Student: The target is a glyoxalase from Comamonadaceae, and the site is a patch of loops with adjoining helix and strand residues. The binder is a nanobody.

Target sequence: MTIHAIHHVQLPLGRVAQQAVRDFYNGLLGLLELPHPQRQALRFLAGDQRIDLVPDDSAHPTSPVSHLALEVVGLPGLRNRLLDAGYTLDESRPLPGHLRFYVQDPAGNGLEFLEPDDSQSQTV

Starting nanobody: EVQLVESGGGLVRAGGSLRLSCAASLRSSSFSISVMGWFRQDPGKEREFVAAISLSDGVTSYPDSVKGRFTISKDNARNAVYLQMNNLKPEDTAVYYCAVWVYISSTDTYYEYWGQGTQVTVSS

Folding the sequences together gives this model.
Amino acid sequence: MTIHAIHHVQLPLGRVAQQAVRDFYNGLLGLLELPHPQRQALRFLAGDQRIDLVPDDSAHPTSPVSHLALEVVGLPGLRNRLLDAGYTLDESRPLPGHLRFYVQDPAGNGLEFLEPDDSQSQTV
Amino acid sequence: EVQLVESGGGLVRAGGSLRLSCAASLRSSSFSISVMGWFRQDPGKEREFVAAISLSDGVTSYPDSVKGRFTISKDNARNAVYLQMNNLKPEDTAVYYCAVWVYISSTDTYYEYWGQGTQVTVSS
């Protein structure tokens, strides 16, 4: 018996319009959208893993330590696209050997984007 | 209902190439194809995602295992997709299935349709 991988992640859609979420994940991140069996929910592919956003009308605040981390090729380009679209990025927490930043999606879900960068590797 | 015609499988040596084709026929104007893709399956294992493409905006998705070696492309006029498989490895040996996600406007629903599969065998 062996756990092989994370199959998918499910995040709250919040009370935002579905189009705002599509503009973020498909439009800005470039992720392929798959139809979700529930028409009120959205589904995107990151490689072979799914990100599902499902309706949740509860008013629970998202924990500041909770986030989904996504590995990117071409992170500086994504950074510029997000800034141009008006998103606030948290670049205050560097990770040795990586470029990275944090951002919230339109529904308030915490995301981390990172890219390995051998030129910034450190032996500390 | 949707009819899928798959072709292009076969036996190839490691390092070689194959191109798979899948064409979909729709029986009704209320049907439209949103996404087409490829999955593969070894005997006794679950189907593994290989590639998908949105027919509306051309966004693609691949797992790391095939990224850089496989390319999916579309032909909207024929409702067809092609999978160019380069630098094939023995691990790529599997039955490859075409999958299509169809929107049916008359019922506002999505359905998945699957081909019969085509064998790809990569010899060492």

How should I read the results?

Tutor: Every structure and binding outcome here is predicted, and none is measured. Residues are numbered sequentially along each chain, without an antibody numbering scheme. Each step is compared with the working design, the best so far.

Student: What does Y103N, in the binder's CDR3, do?

Tutor: It comes out about level in the prediction and is not kept. The tyrosine only grazes target R39, and asparagine finds no steady partner. Binder F49 loses its packing against target G47 and D48, and binder S61 its hydrogen bond to G47, at no evident cost.

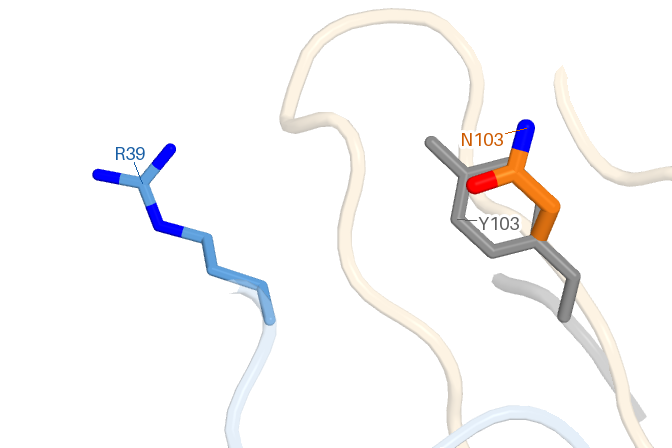
Y103N near target R39, with the old side chain gray, the new one orange and the target blue. Here and below, any dashes link polar atoms that lie close in one sampled model; the text counts only contacts that most of the models share.

Student: And Y103F, which keeps the ring?

Tutor: Again the prediction is about even, so the start remains the working design. Phenylalanine makes no lasting contact. Binder D108 gains a backbone hydrogen bond to target R39, while binder V35 loses contact with target L34.

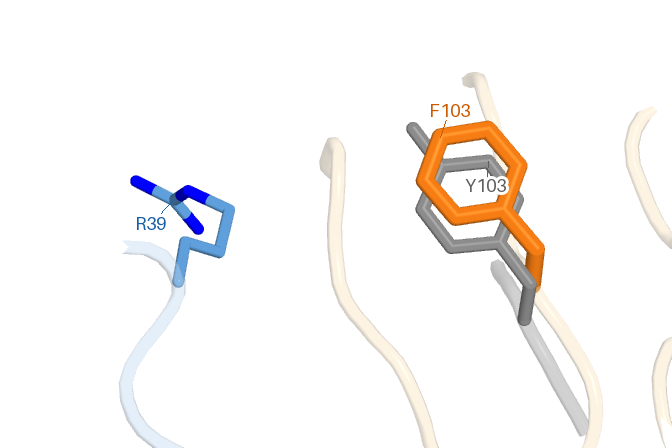
Y103F beside target R39.

Student: What about S34W, S61D and W101L, one in each CDR?

Tutor: That comes out far behind in the prediction, with no reliable pose from which to read new contacts. Beforehand, binder S34 brushes target P35, and binder W101 lies against target L34 and P35. Binder S61 meets target L32 and L45 and hydrogen-bonds to the G47 backbone. A charge beside leucines or the loss of a broad ring could hurt, but the mutations are not separated.

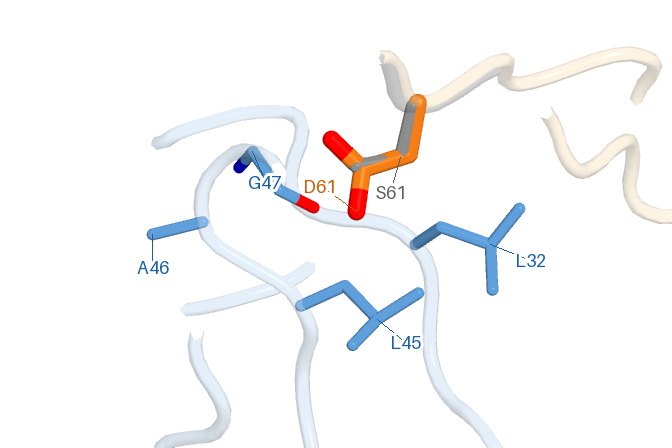
S61D overlaid on the earlier pose, with target L32, L45, A46 and G47.

Student: How do S34I, D108W and Y110Q fare?

Tutor: They fall far behind, and the model cannot place the binder with confidence. In the working design, binder D108 forms a salt bridge with target R39, while binder Y110 rests on target P35 and R39 and hydrogen-bonds to that arginine. Replacing two partners of R39 at once is a plausible cause.

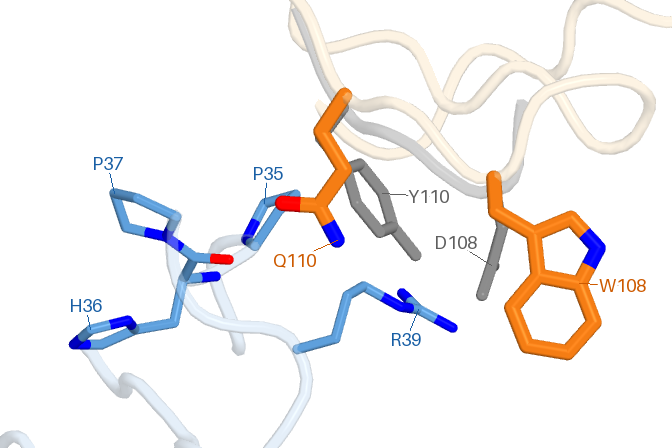
Y110Q and D108W overlaid on the earlier pose, with target P35, H36, P37 and R39.

Student: Suppose the mutations are V35I, S61P and Y110S.

Tutor: The prediction puts them far behind, without a dependable pose. Isoleucine adds bulk where binder V35 fits against target L32 and L34. Proline removes the hydroxyl and backbone NH of binder S61, and serine cannot cover the surface that binder Y110 does. Any of these might be responsible.

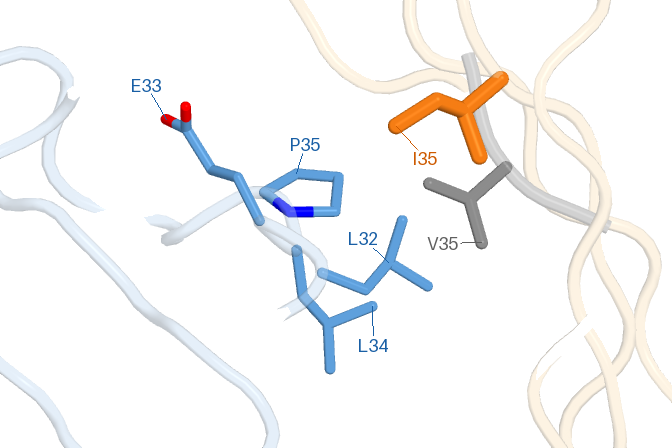
V35I with target L32, E33, L34 and P35.

Student: And V35I alongside S54L and D108M?

Tutor: Also far behind, with the binding geometry unresolved. Binder S54, in CDR2, only skims target L32, so enlarging both it and V35 might crowd that leucine. Methionine also lacks the charge that pairs with target R39.

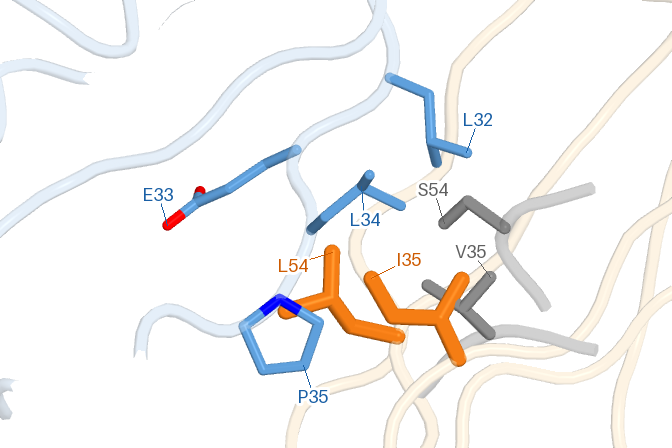
V35I and S54L with target L32, E33, L34 and P35.

Student: What does D108L do alone?

Tutor: That single mutation comes out far behind in the prediction. Leucine is branched like aspartate but cannot form a salt bridge with target R39, and no convincing pose emerges. This suggests that the working design depends on that polar pairing.

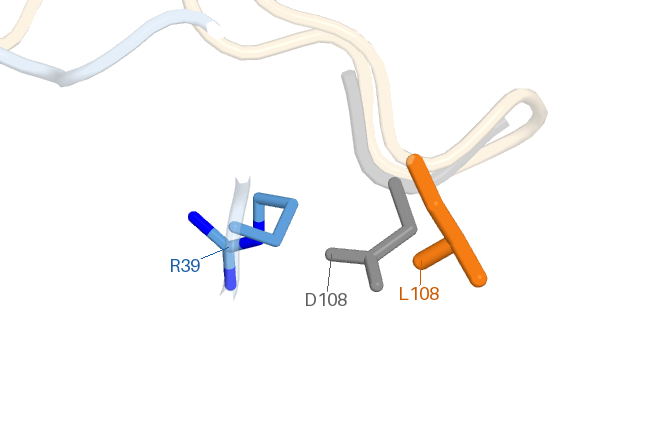
D108L overlaid on the earlier pose, with target R39.

Student: How about D108E, together with S34H and Y110S?

Tutor: The trio lands far behind, its placement uncertain. Glutamate keeps the charge facing target R39 but reaches further, the binder's Y110 ring is gone, and histidine adds bulk near target P35. Whether glutamate alone would be tolerated stays open.

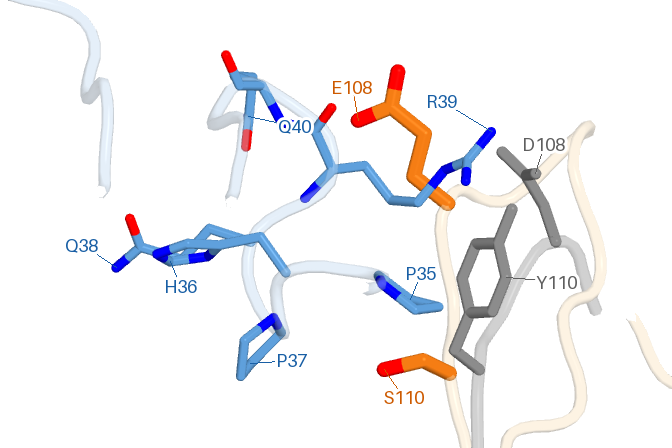
Y110S and D108E overlaid on the earlier pose, with target P35 through Q40.

Student: What happens with V59M, in CDR2?

Tutor: It trails far behind in the prediction. Binder V59 sits against target L32, and with methionine there is no trustworthy pose. The compact valine probably fills a space that suits a long, flexible chain poorly, even though both are hydrophobic.

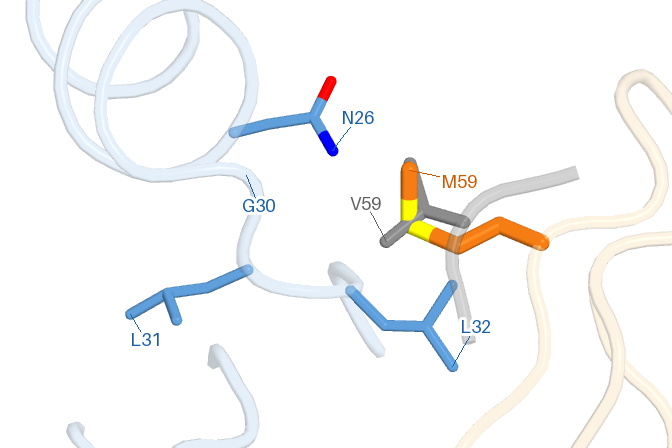
V59M with target N26, G30, L31 and L32.

Student: And A52P, V59I and D108P?

Tutor: Far behind as well, with no settled arrangement. Binder A52 lightly touches target L32, which V59 also contacts, so two mutations bear on that leucine. The prolines may distort the binder's backbone, and D108P gives up the salt bridge, so isoleucine cannot be judged separately.

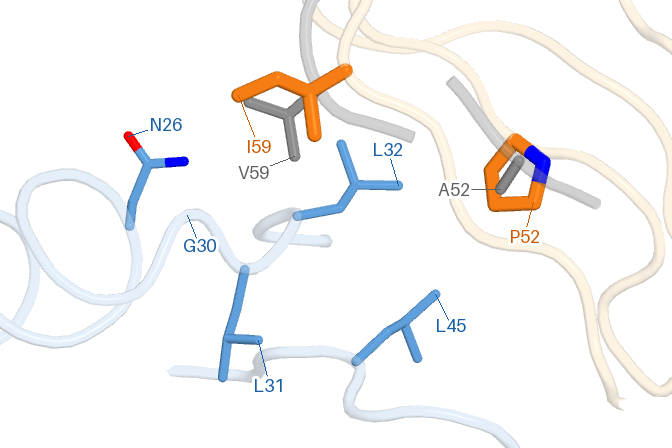
V59I and A52P with target N26, G30, L31, L32 and L45.

Student: What of V59M, Y103L and D108N?

Tutor: This step comes out far behind, and its new contacts cannot be read. V59M alone already does that much damage. Removing the charge at binder 108 and the ring at 103, both near target R39, may or may not add to it.

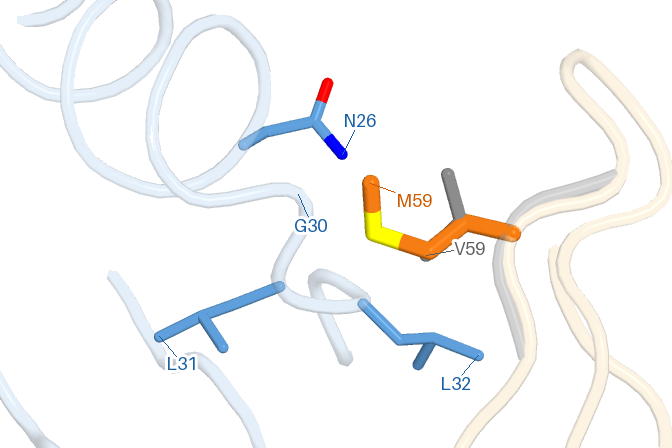
V59M overlaid on the earlier pose, with target N26, G30, L31 and L32.

Student: Where do V35L, I53V and Y103A end up?

Tutor: Far behind in the prediction and without a credible pose, so the working design is still the start. Binder I53 and Y103 have only glancing contacts, with target L32 and R39 respectively. That makes reshaping V35, which packs against target L32 and L34, a suspect, though an unproven one.

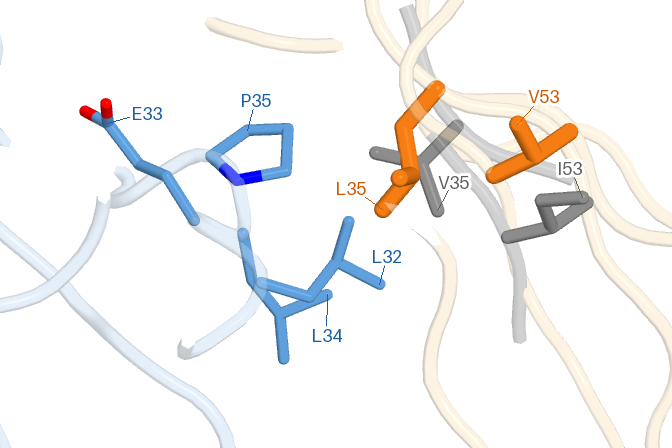
V35L and I53V with target L32, E33, L34 and P35.

Student: What about T60M, S61N and Y103N?

Tutor: They come out ahead in the prediction, and all three enter the working design. Binder N61 keeps serine's contacts with target L32 and L45 and the hydrogen bond to the G47 backbone, and now packs against G47 too. Binder M60, like the threonine, just grazes target L32, and binder N103 has no steady partner.

Elsewhere, binder V35 gains packing with target P35, and binder D108 with target R39. Less favorably, binder F49 loses target G47 and D48, and binder D64 sits near the like-charged D48. Since Y103N alone is level, a snugger N61 is an appealing explanation, but no variant isolates it.

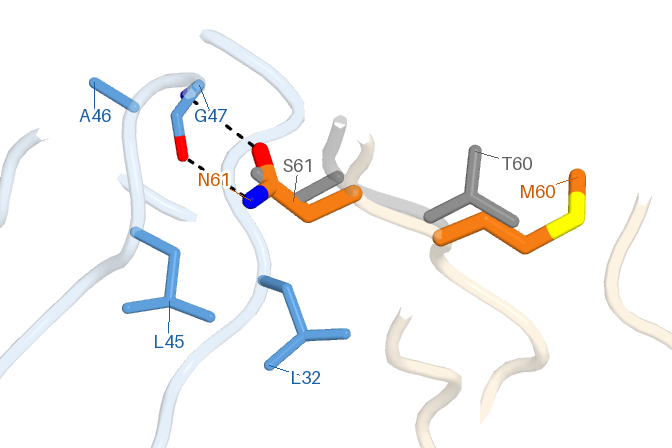
S61N and T60M with target L32, L45, A46 and G47.

Student: What does F31S, in CDR1, do to that design?

Tutor: It leaves the prediction essentially unchanged and is not carried forward. Neither side chain steadily touches the target, which probably explains the indifference.

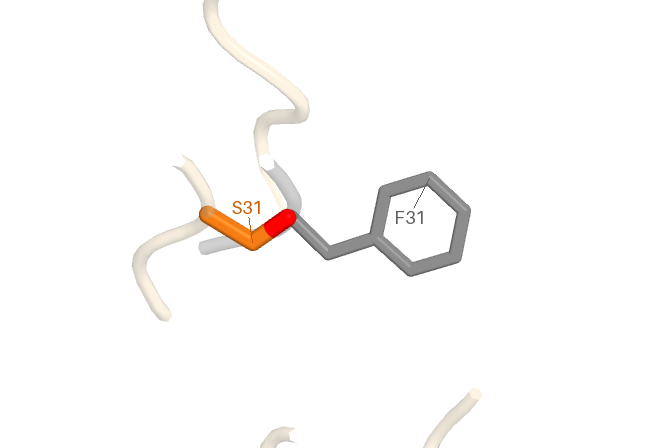
F31S, with no target residue close enough to draw.

Student: And S34M, in the same loop?

Tutor: This mutation comes out ahead in the prediction and is kept. Where serine only brushes target P35, methionine packs against it, plausibly because its longer nonpolar chain reaches the proline ring. Binder N103 also gains a hydrogen bond to target R39.

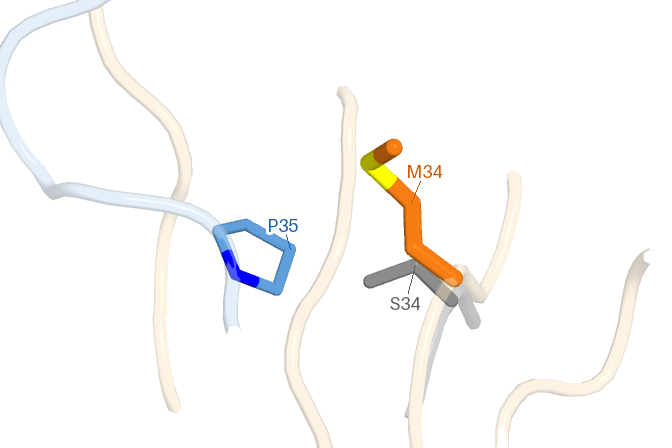
S34M with target P35.

Student: Which design is best overall?

Tutor: The one carrying S34M, T60M, S61N and Y103N. It comes out far ahead of the start in the prediction, with moderate confidence in its interface.

Final sequence: EVQLVESGGGLVRAGGSLRLSCAASLRSSSFSIMVMGWFRQDPGKEREFVAAISLSDGVMNYPDSVKGRFTISKDNARNAVYLQMNNLKPEDTAVYYCAVWVNISSTDTYYEYWGQGTQVTVSS

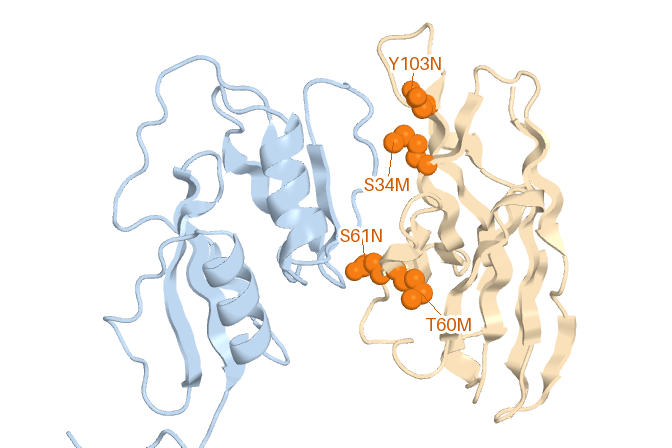
The final complex, with the target pale blue, the binder pale orange and side chains that differ from the start as orange spheres.

Student: So what does this target want from a binder?

Tutor: The predictions favor well-fitted nonpolar cover for target L32, L34, P35 and L45. The binder supplies compact V35 and V59 against L32, M34 and W101 around P35, with W101 also covering L34, and framework F49 against L45. Polar groups complete that patch: binder N61 hydrogen-bonds to the target's G47 backbone, and binder D57 to target N26.

They also favor surrounding target R39 with polar partners from CDR3: N103, the backbone at I104 and T107, and Y110, which additionally packs against target P35 and shares a backbone hydrogen bond with target P37. Aspartate remains the safest choice at binder 108, although its salt bridge is not among the final design's contacts.

The clearest things to avoid are methionine at binder 59 and leucine at 108. Replacing binder V35, W101 or Y110, or adding prolines, also looks risky in the predictions, but that evidence comes only from combined mutations.